The starting design is a 94-residue minibinder set against a DksA C4-type domain-containing protein from Amycolatopsis. It pairs its backbone with a target strand and lays side chains along a target helix and the loop before it. All structures and outcomes here are computed, and none has been measured.

Target sequence: MGNVIHAEPTDLLAVIRLRRGVVGECRRVSHLVPLPAEGPIPMQLTALCGEIILPSDAEVLNRIGGMPCEACLARQARREYRALR

Starting binder: QNLNFAIARTTIFELKGKPYLATIAYYKDTPSADLAIVDLKKLLDPDKKLDKIGVYPNLPIEKKGDKLIFYVEFDGKKLKFEIDKNGKVSVYEQ

Computed backbone of the complex, before any changes:
């Protein structure tokens, strides 16, 4: 049924921002966070930039809020660039 | 625990000879997407200031078969974004 070998594994990449009050508004950027596609949310979330985010500090979002985290974007861009080869 | 986060998808595209990183955030059943477009070379160069990010909130999503589609005007061009069922993003200049 086709070439499914290259479709796995499927990482879920989530947009996560810290809740209001955890950091100042200028630091409330949108992080990119790899999550397992299934299973429980880890006890600690690690954004692509290396920021450790506790789930209790994470805003439950239904949209991109605030400015995107530049470091997360840079890390994701490098991953995309390698995948082009 | 329920995952209640937006899904992020990214792709690299070129327009007028310049490479960009596009980041799309959406929920599966939401009729809109948020899009950020960033100059790729500035993003990857630690010595360059990342000055302008194009941010496009609430772009309406069309569903055609298994694909999600939305459009944006960027740098004077109309761009079509497609996300397939596997989450891969394609960008077309209209």
């Amino acid at each position: 049924m086709g070439n499914v070998i290259h479709a796995e594994p499927t990482d879920l990449l989530a947009v996560i921002r810290l809740r209001r009050g955890v950091v100042g508004e200028c630091r409330r950027v949108s992080h990119l966070v790899p999550l397992p596609a299934e299973g429980p949310i880890p006890m600690q979330l690690t954004a692509l930039c290396g920021e450790i985010i506790l789930p209790s500090d994470a805003e439950v979002l239904n949209r991109i809020g605030g400015m995107p985290c530049e470091a997360c974007l840079a890390r994701q861009a490098r991953r995309e660039y390698r995948a082009l080869r | 625990q329920n995952l209640n986060f937006a899904i992020a998808r990214t792709t690299i595209f070129e327009l007028k000879g310049k490479p960009y990183l596009a980041t799309i955030a959406y929920y599966k059943d939401t009729p809109s997407a948020d899009l950020a477009i960033v100059d790729l070379k500035k993003l990857l160069d630690p010595d360059k200031k990342l000055d302008k990010i194009g941010v496009y909130p609430n772009l309406p999503i069309e569903k055609k078969g298994d694909k999600l589609i939305f459009y944006v005007e960027f740098d004077g061009k109309k761009l079509k974004f497609e996300i397939d069922k596997n989450g891969k993003v394609s960008v077309y200049e209209q």

Binder Ala6 and Ala8 make backbone hydrogen bonds with target Val15 and Leu13, while binder Thr10, Ile12, Leu21, Leu43 and Leu44 line the target helix. Each step mutates the current lead, the best binder so far, which changes only when a variant outranks it.

Binder Ala8 sits against target Leu13 in the strand pairing. Where does Ala8Ile land relative to the starting design?

Prediction: Below it. Isoleucine touches target Leu13 and Val15, but both backbone hydrogen bonds disappear, suggesting that its bulk pries the chains apart.

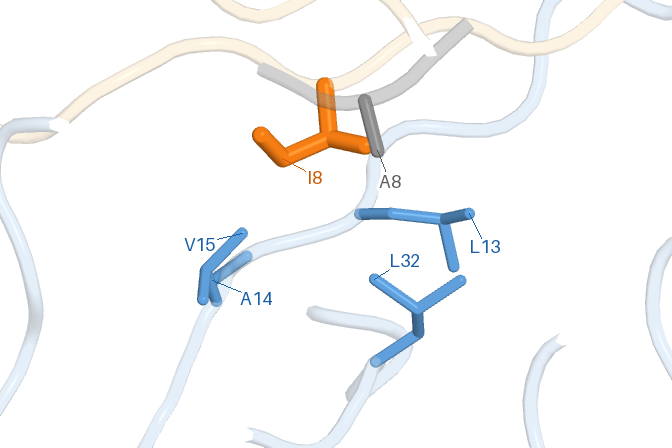
Ala8Ile near target Leu13 and Val15, with the old side chain gray, the new one orange and target residues blue. Dashes in these pictures mark polar contacts in a single prediction; the text counts only contacts that most of the models share.

Leu44, on the binder's helix, rests against target Arg78. Does Leu44Asp make the association less stable?

Prediction: Yes, it becomes less stable. Aspartate finds no lasting partner and the binder shifts. The arginine probably offers its hydrocarbon stem here, more than its charge.

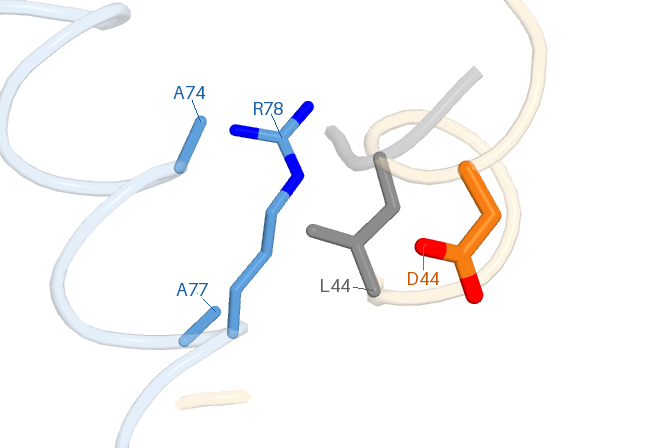
Leu44Asp near target Ala74, Ala77 and Arg78.

Ile12, in the binder's first strand, meets target Glu80 and Tyr81. Would you expect Ile12Arg to loosen the hold?

Prediction: Yes, it loosens. Arginine trades both contacts for target Leu84 and forms no salt bridge with Glu80, so compact nonpolar packing seems preferable.

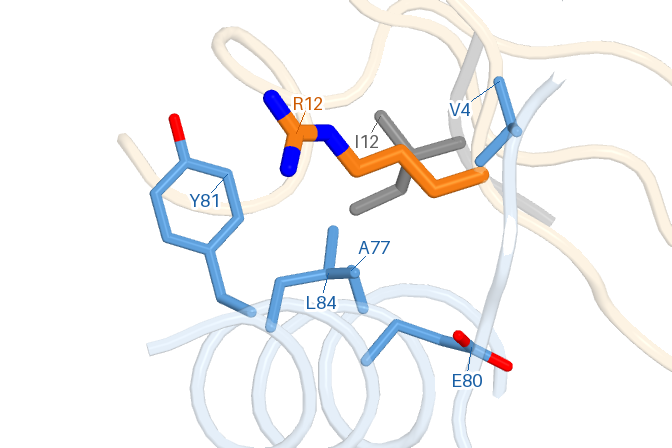
Ile12Arg beside target Glu80, Tyr81 and Leu84.

The binder's terminal Gln1 grazes target Ile41. Would swapping the current lead for Gln1Ala improve our hit?

Prediction: No, it's a lateral change. Alanine makes no persistent contact, and there was probably little to lose.

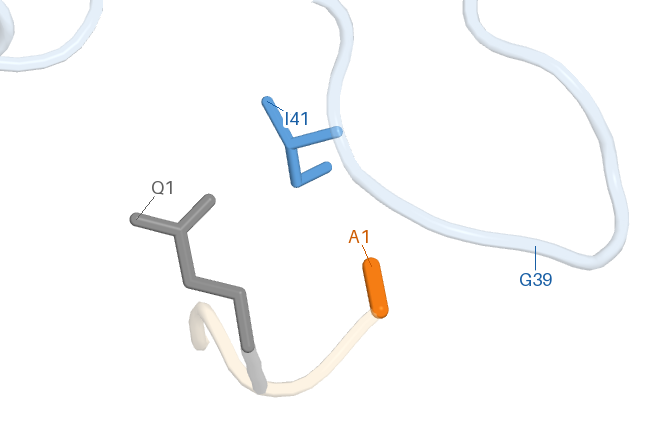
Gln1Ala near target Gly39 and Ile41, with the old binder overlaid on the new pose.

Binder loop residue Phe5 covers target Ala14, Ile16 and Leu35. Does Phe5Met disrupt the association?

Prediction: No, it is about the same. Methionine exchanges target Ile16 for Val60, and its flexible nonpolar chain apparently substitutes for the ring.

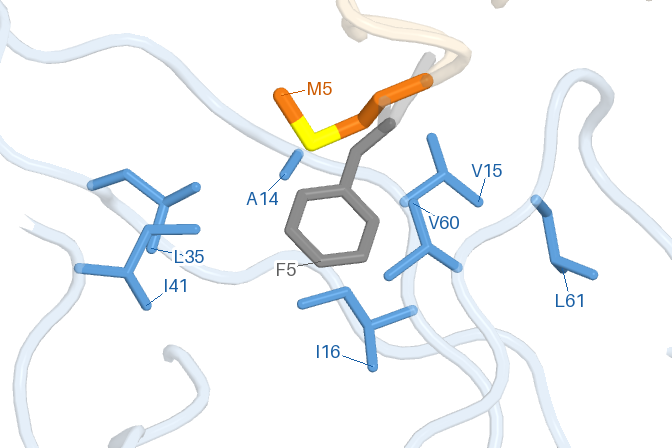
Phe5Met among target Ala14, Ile16, Leu35 and Val60.

Thr10, in the binder's first strand, hydrogen-bonds to target Gln76 and Glu80. Is Thr10Asn a poorer binder than the current lead?

Prediction: Yes, a poorer binder. Asparagine touches both residues but bonds to neither, which suggests that the hydroxyl's placement matters.

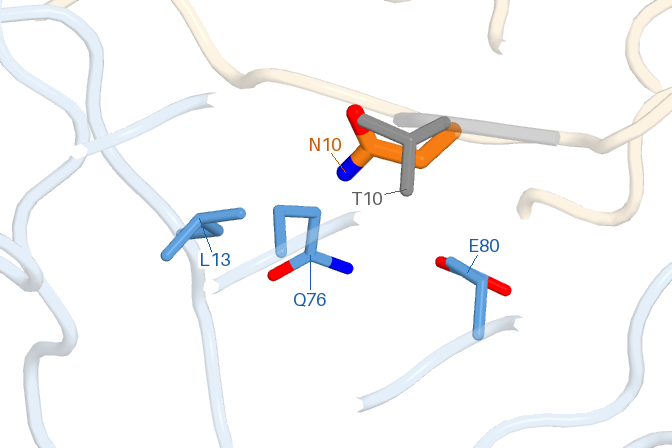
Thr10Asn facing target Gln76 and Glu80.

Binder loop residue Asn4 leans on target Val60. Where does Asn4Phe land relative to the current lead?

Prediction: On par. The ring only brushes target Val60 and Leu61, apparently finding no pocket to fill.

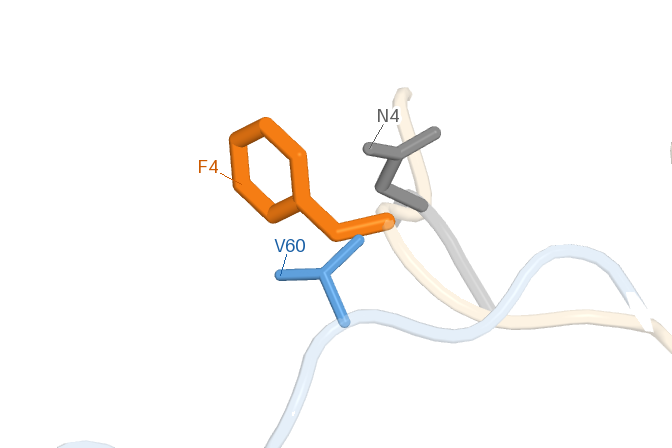
Asn4Phe beside target Val60.

Leu43, on the binder's helix, nestles against target Leu73 and Ala74. Does Leu43Glu make the association less stable?

Prediction: Yes, stability falls. The binder shifts and glutamate merely skims target Arg78, probably because burying a charge on that nonpolar patch is costly.

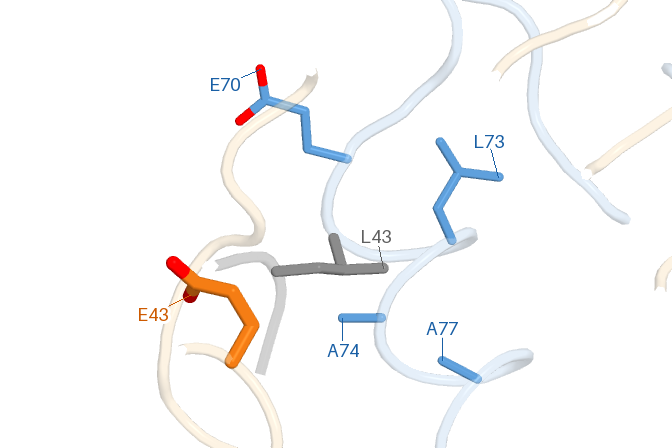
Leu43Glu near target Leu73, Ala74 and Ala77.

Binder loop residue Leu3 lightly touches target Leu12 and Ile41. Would you expect Leu3Val to loosen the hold?

Prediction: No, the hold is essentially unchanged. Valine still grazes target Ile41, consistent with a peripheral position.

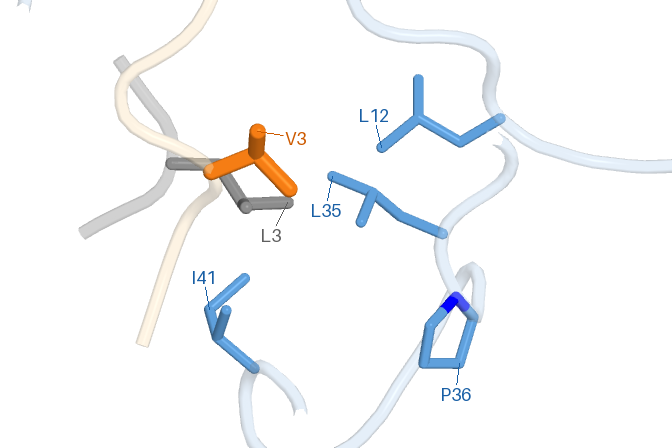
Leu3Val near target Leu12 and Ile41.

Binder Ala8 pairs its backbone with target Leu13. Would swapping the current lead for Ala8Tyr improve our hit?

Prediction: No, a setback. Tyrosine reaches target Leu13, Val15, Leu32 and Ile64, but the binder moves and loses both strand-pairing bonds. As with isoleucine, extra contact seems unable to repay that loss.

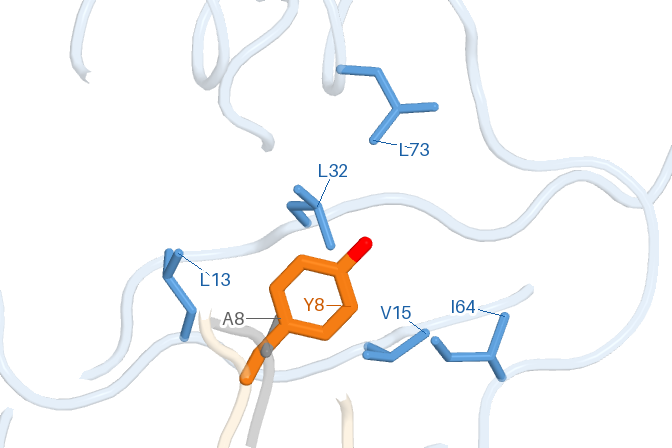
Ala8Tyr among target Leu13, Val15, Leu32 and Ile64.

Leu21, in the binder's second strand, contacts target Leu73 and Ala77. Does Leu21Phe disrupt the association?

Prediction: No, association is promoted, and this becomes the current lead. Phenylalanine keeps both contacts and adds target Gln76. Binder Ala36 and Val38 also reach target Met67, and binder Leu43 reaches target Ala77, so the broad ring may seat the whole face better.

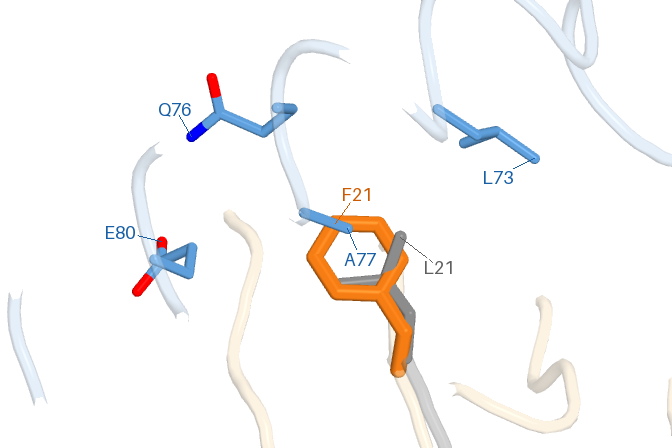
Leu21Phe against target Leu73, Gln76 and Ala77.

Leu40, on the binder's helix, just brushes target Ala77 and Tyr81. Is Leu40Ile a poorer binder than the current lead?

Prediction: Yes, a poorer one. Isoleucine makes firmer contact with target Ala77, so the contacts do not explain the decline.

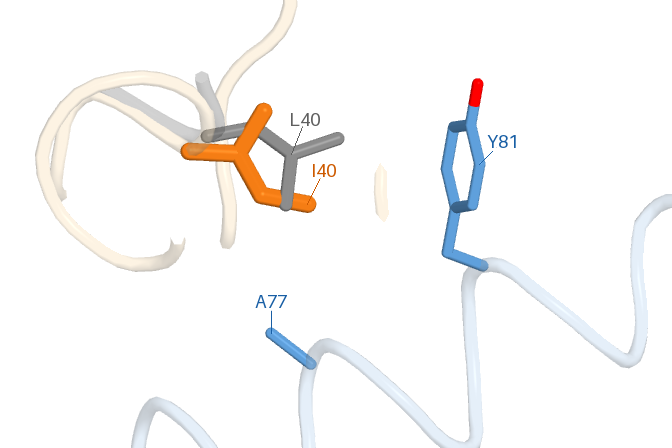
Leu40Ile near target Ala77 and Tyr81.

Binder Phe21 spans target Leu73, Gln76 and Ala77. Where does Phe21Ile land relative to the current lead?

Prediction: Far below it. Isoleucine retains only target Ala77, the binder shifts, and the other contacts that came with phenylalanine vanish. A short chain branched near the backbone probably lacks the reach of leucine or the ring.

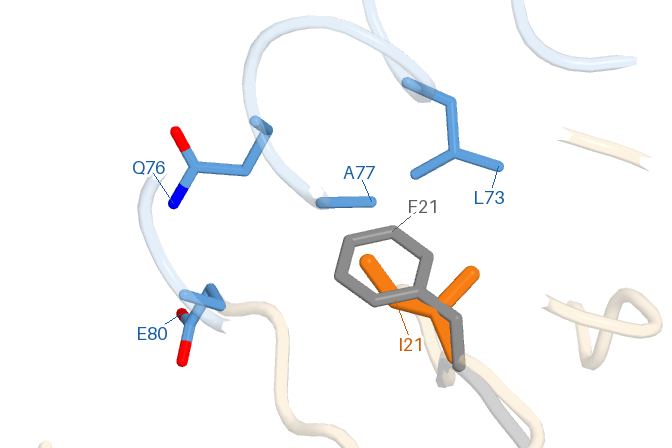
Phe21Ile facing target Leu73, Gln76 and Ala77.

Binder Ala6 pairs with target Val15, binder Ile7 lies by target Leu12, and binder Leu40 grazes target Ala77 and Tyr81. Does Ala6Lys+Ile7Val+Leu40Val make the association less stable?

Prediction: Yes, it is less stable. The first two positions keep their partners and valine at 40 meets target Tyr81. However, binder Asp34 loses its hydrogen bond to target Ile64, and binder Ala36 and Val38 leave target Met67. No single mutation can be blamed.

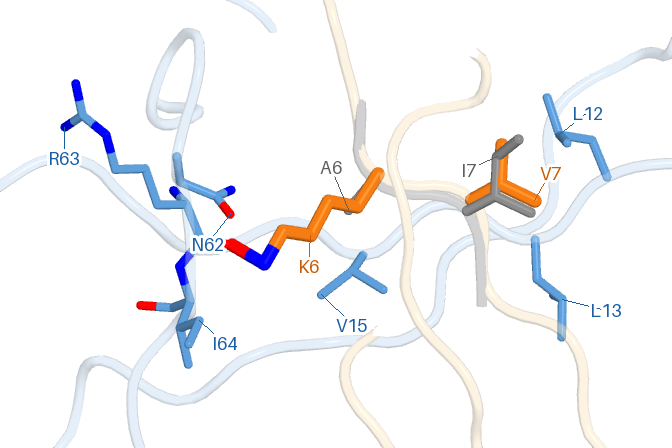
Ala6Lys+Ile7Val near target Leu12, Leu13 and Val15.

Binder Gln1 now touches target Ile41. On the binder's strands, Thr23 skims target Pro68 and Leu73, and Val55 skims target Gly66 and Met67. Would you expect Gln1Asn+Thr23Leu+Val55Arg to loosen the hold?

Prediction: No, it tightens, and all three mutations join the current lead. Leucine meets target Leu32 and Leu73, while arginine hydrogen-bonds to the backbone of target Gly66 and lies against Met67. Asparagine has no stable partner, and binder Ala36, Val38 and Lys52 release target Met67. The new packing and bond plausibly outweigh the losses, though the credit cannot be divided.

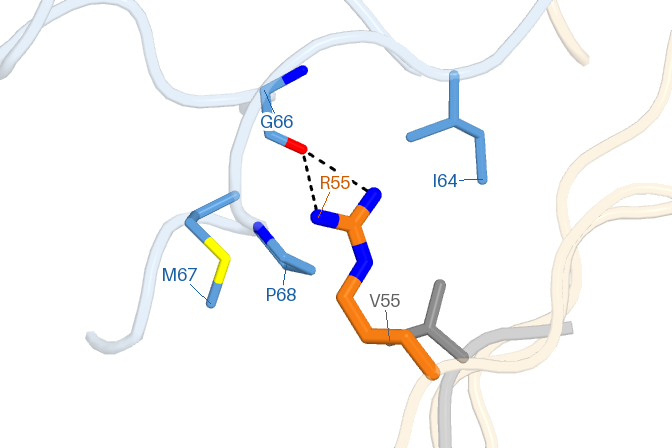
Val55Arg beside target Ile64, Gly66 and Met67.

Binder loop residue Ala6 touches and pairs with target Val15. Would swapping the current lead for Ala6Phe improve our hit?

Prediction: No, it's a sideways move. The pairing survives and the ring reaches the target loop from Leu61 to Ile64. Binder Tyr27 loses its hydrogen bond to target Asn62, perhaps cancelling the gain.

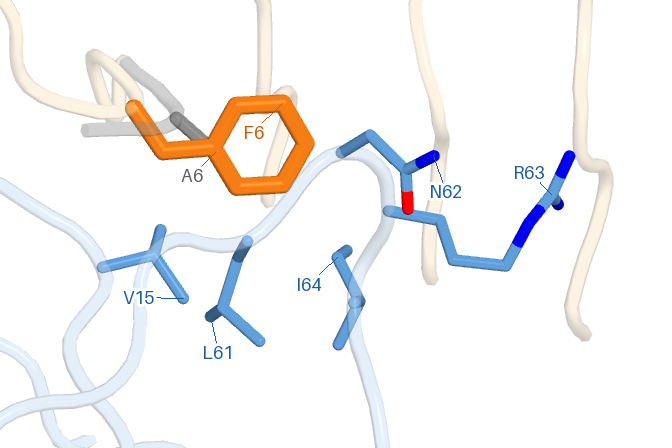
Ala6Phe near target Val15 and the loop from Leu61 to Ile64.

Binder loop residue Lys52 now has no lasting target contact. Does Lys52Ile disrupt the association?

Prediction: No, association is promoted, and the mutation is kept. Isoleucine settles on target Met67 and Pro68, a nonpolar surface that likely suits it better than lysine. Hydrogen bonds also appear from binder Leu50 to target Glu70 and from binder Asn58 to target Arg63, although binder Leu23 leaves target Leu73.

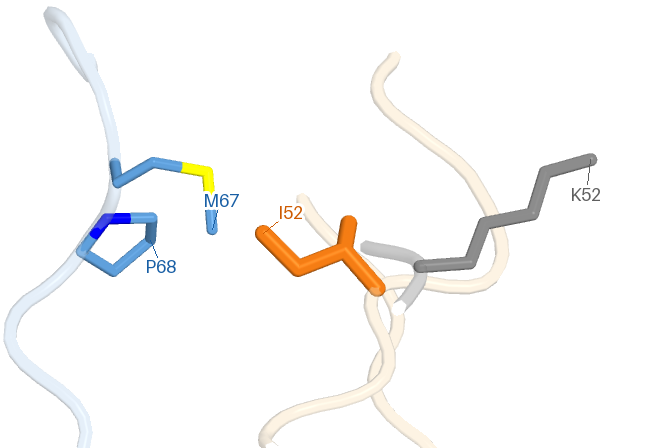
Lys52Ile beside target Met67 and Pro68, with the old binder overlaid on the new pose.

The best design overall carries Gln1Asn+Leu21Phe+Thr23Leu+Lys52Ile+Val55Arg. It is predicted to be far better than the start, with a confidently modelled interface.

Final binder: NNLNFAIARTTIFELKGKPYFALIAYYKDTPSADLAIVDLKKLLDPDKKLDIIGRYPNLPIEKKGDKLIFYVEFDGKKLKFEIDKNGKVSVYEQ

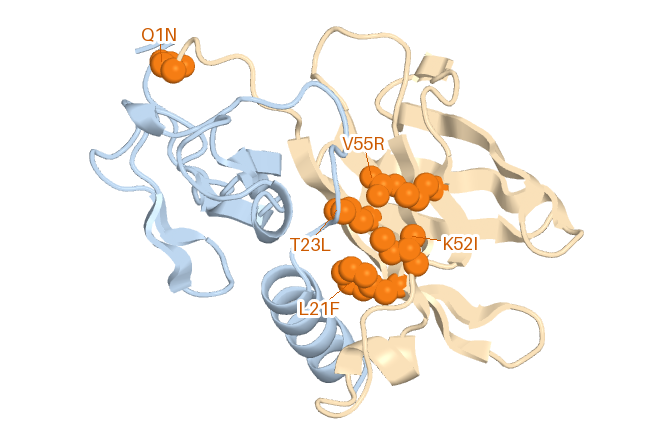
The final complex, with the target pale blue, the binder pale orange and side chains that differ from the start as orange spheres.

What does this target want from a binder?

Along the target strand, the predictions favor intact backbone pairing through binder positions 6 and 8. Position 8 does best as a small alanine, whereas position 6 accepts a ring. Position 5 takes phenylalanine or methionine, and positions 1, 3 and 4 tolerate the changes tried.

Against the target helix, they favor threonine's hydrogen bonds at binder position 10, isoleucine at 12, phenylalanine at 21 and leucines at 40, 43 and 44. Around the target loop, they favor nonpolar isoleucine at binder position 52, along with leucine at 23 and a backbone-bonding arginine at 55, the last two tested only in combination.

The predictions argue against bulk at binder position 8, asparagine at 10, isoleucine at 21 or 40, and the charges tried at 12, 43 and 44.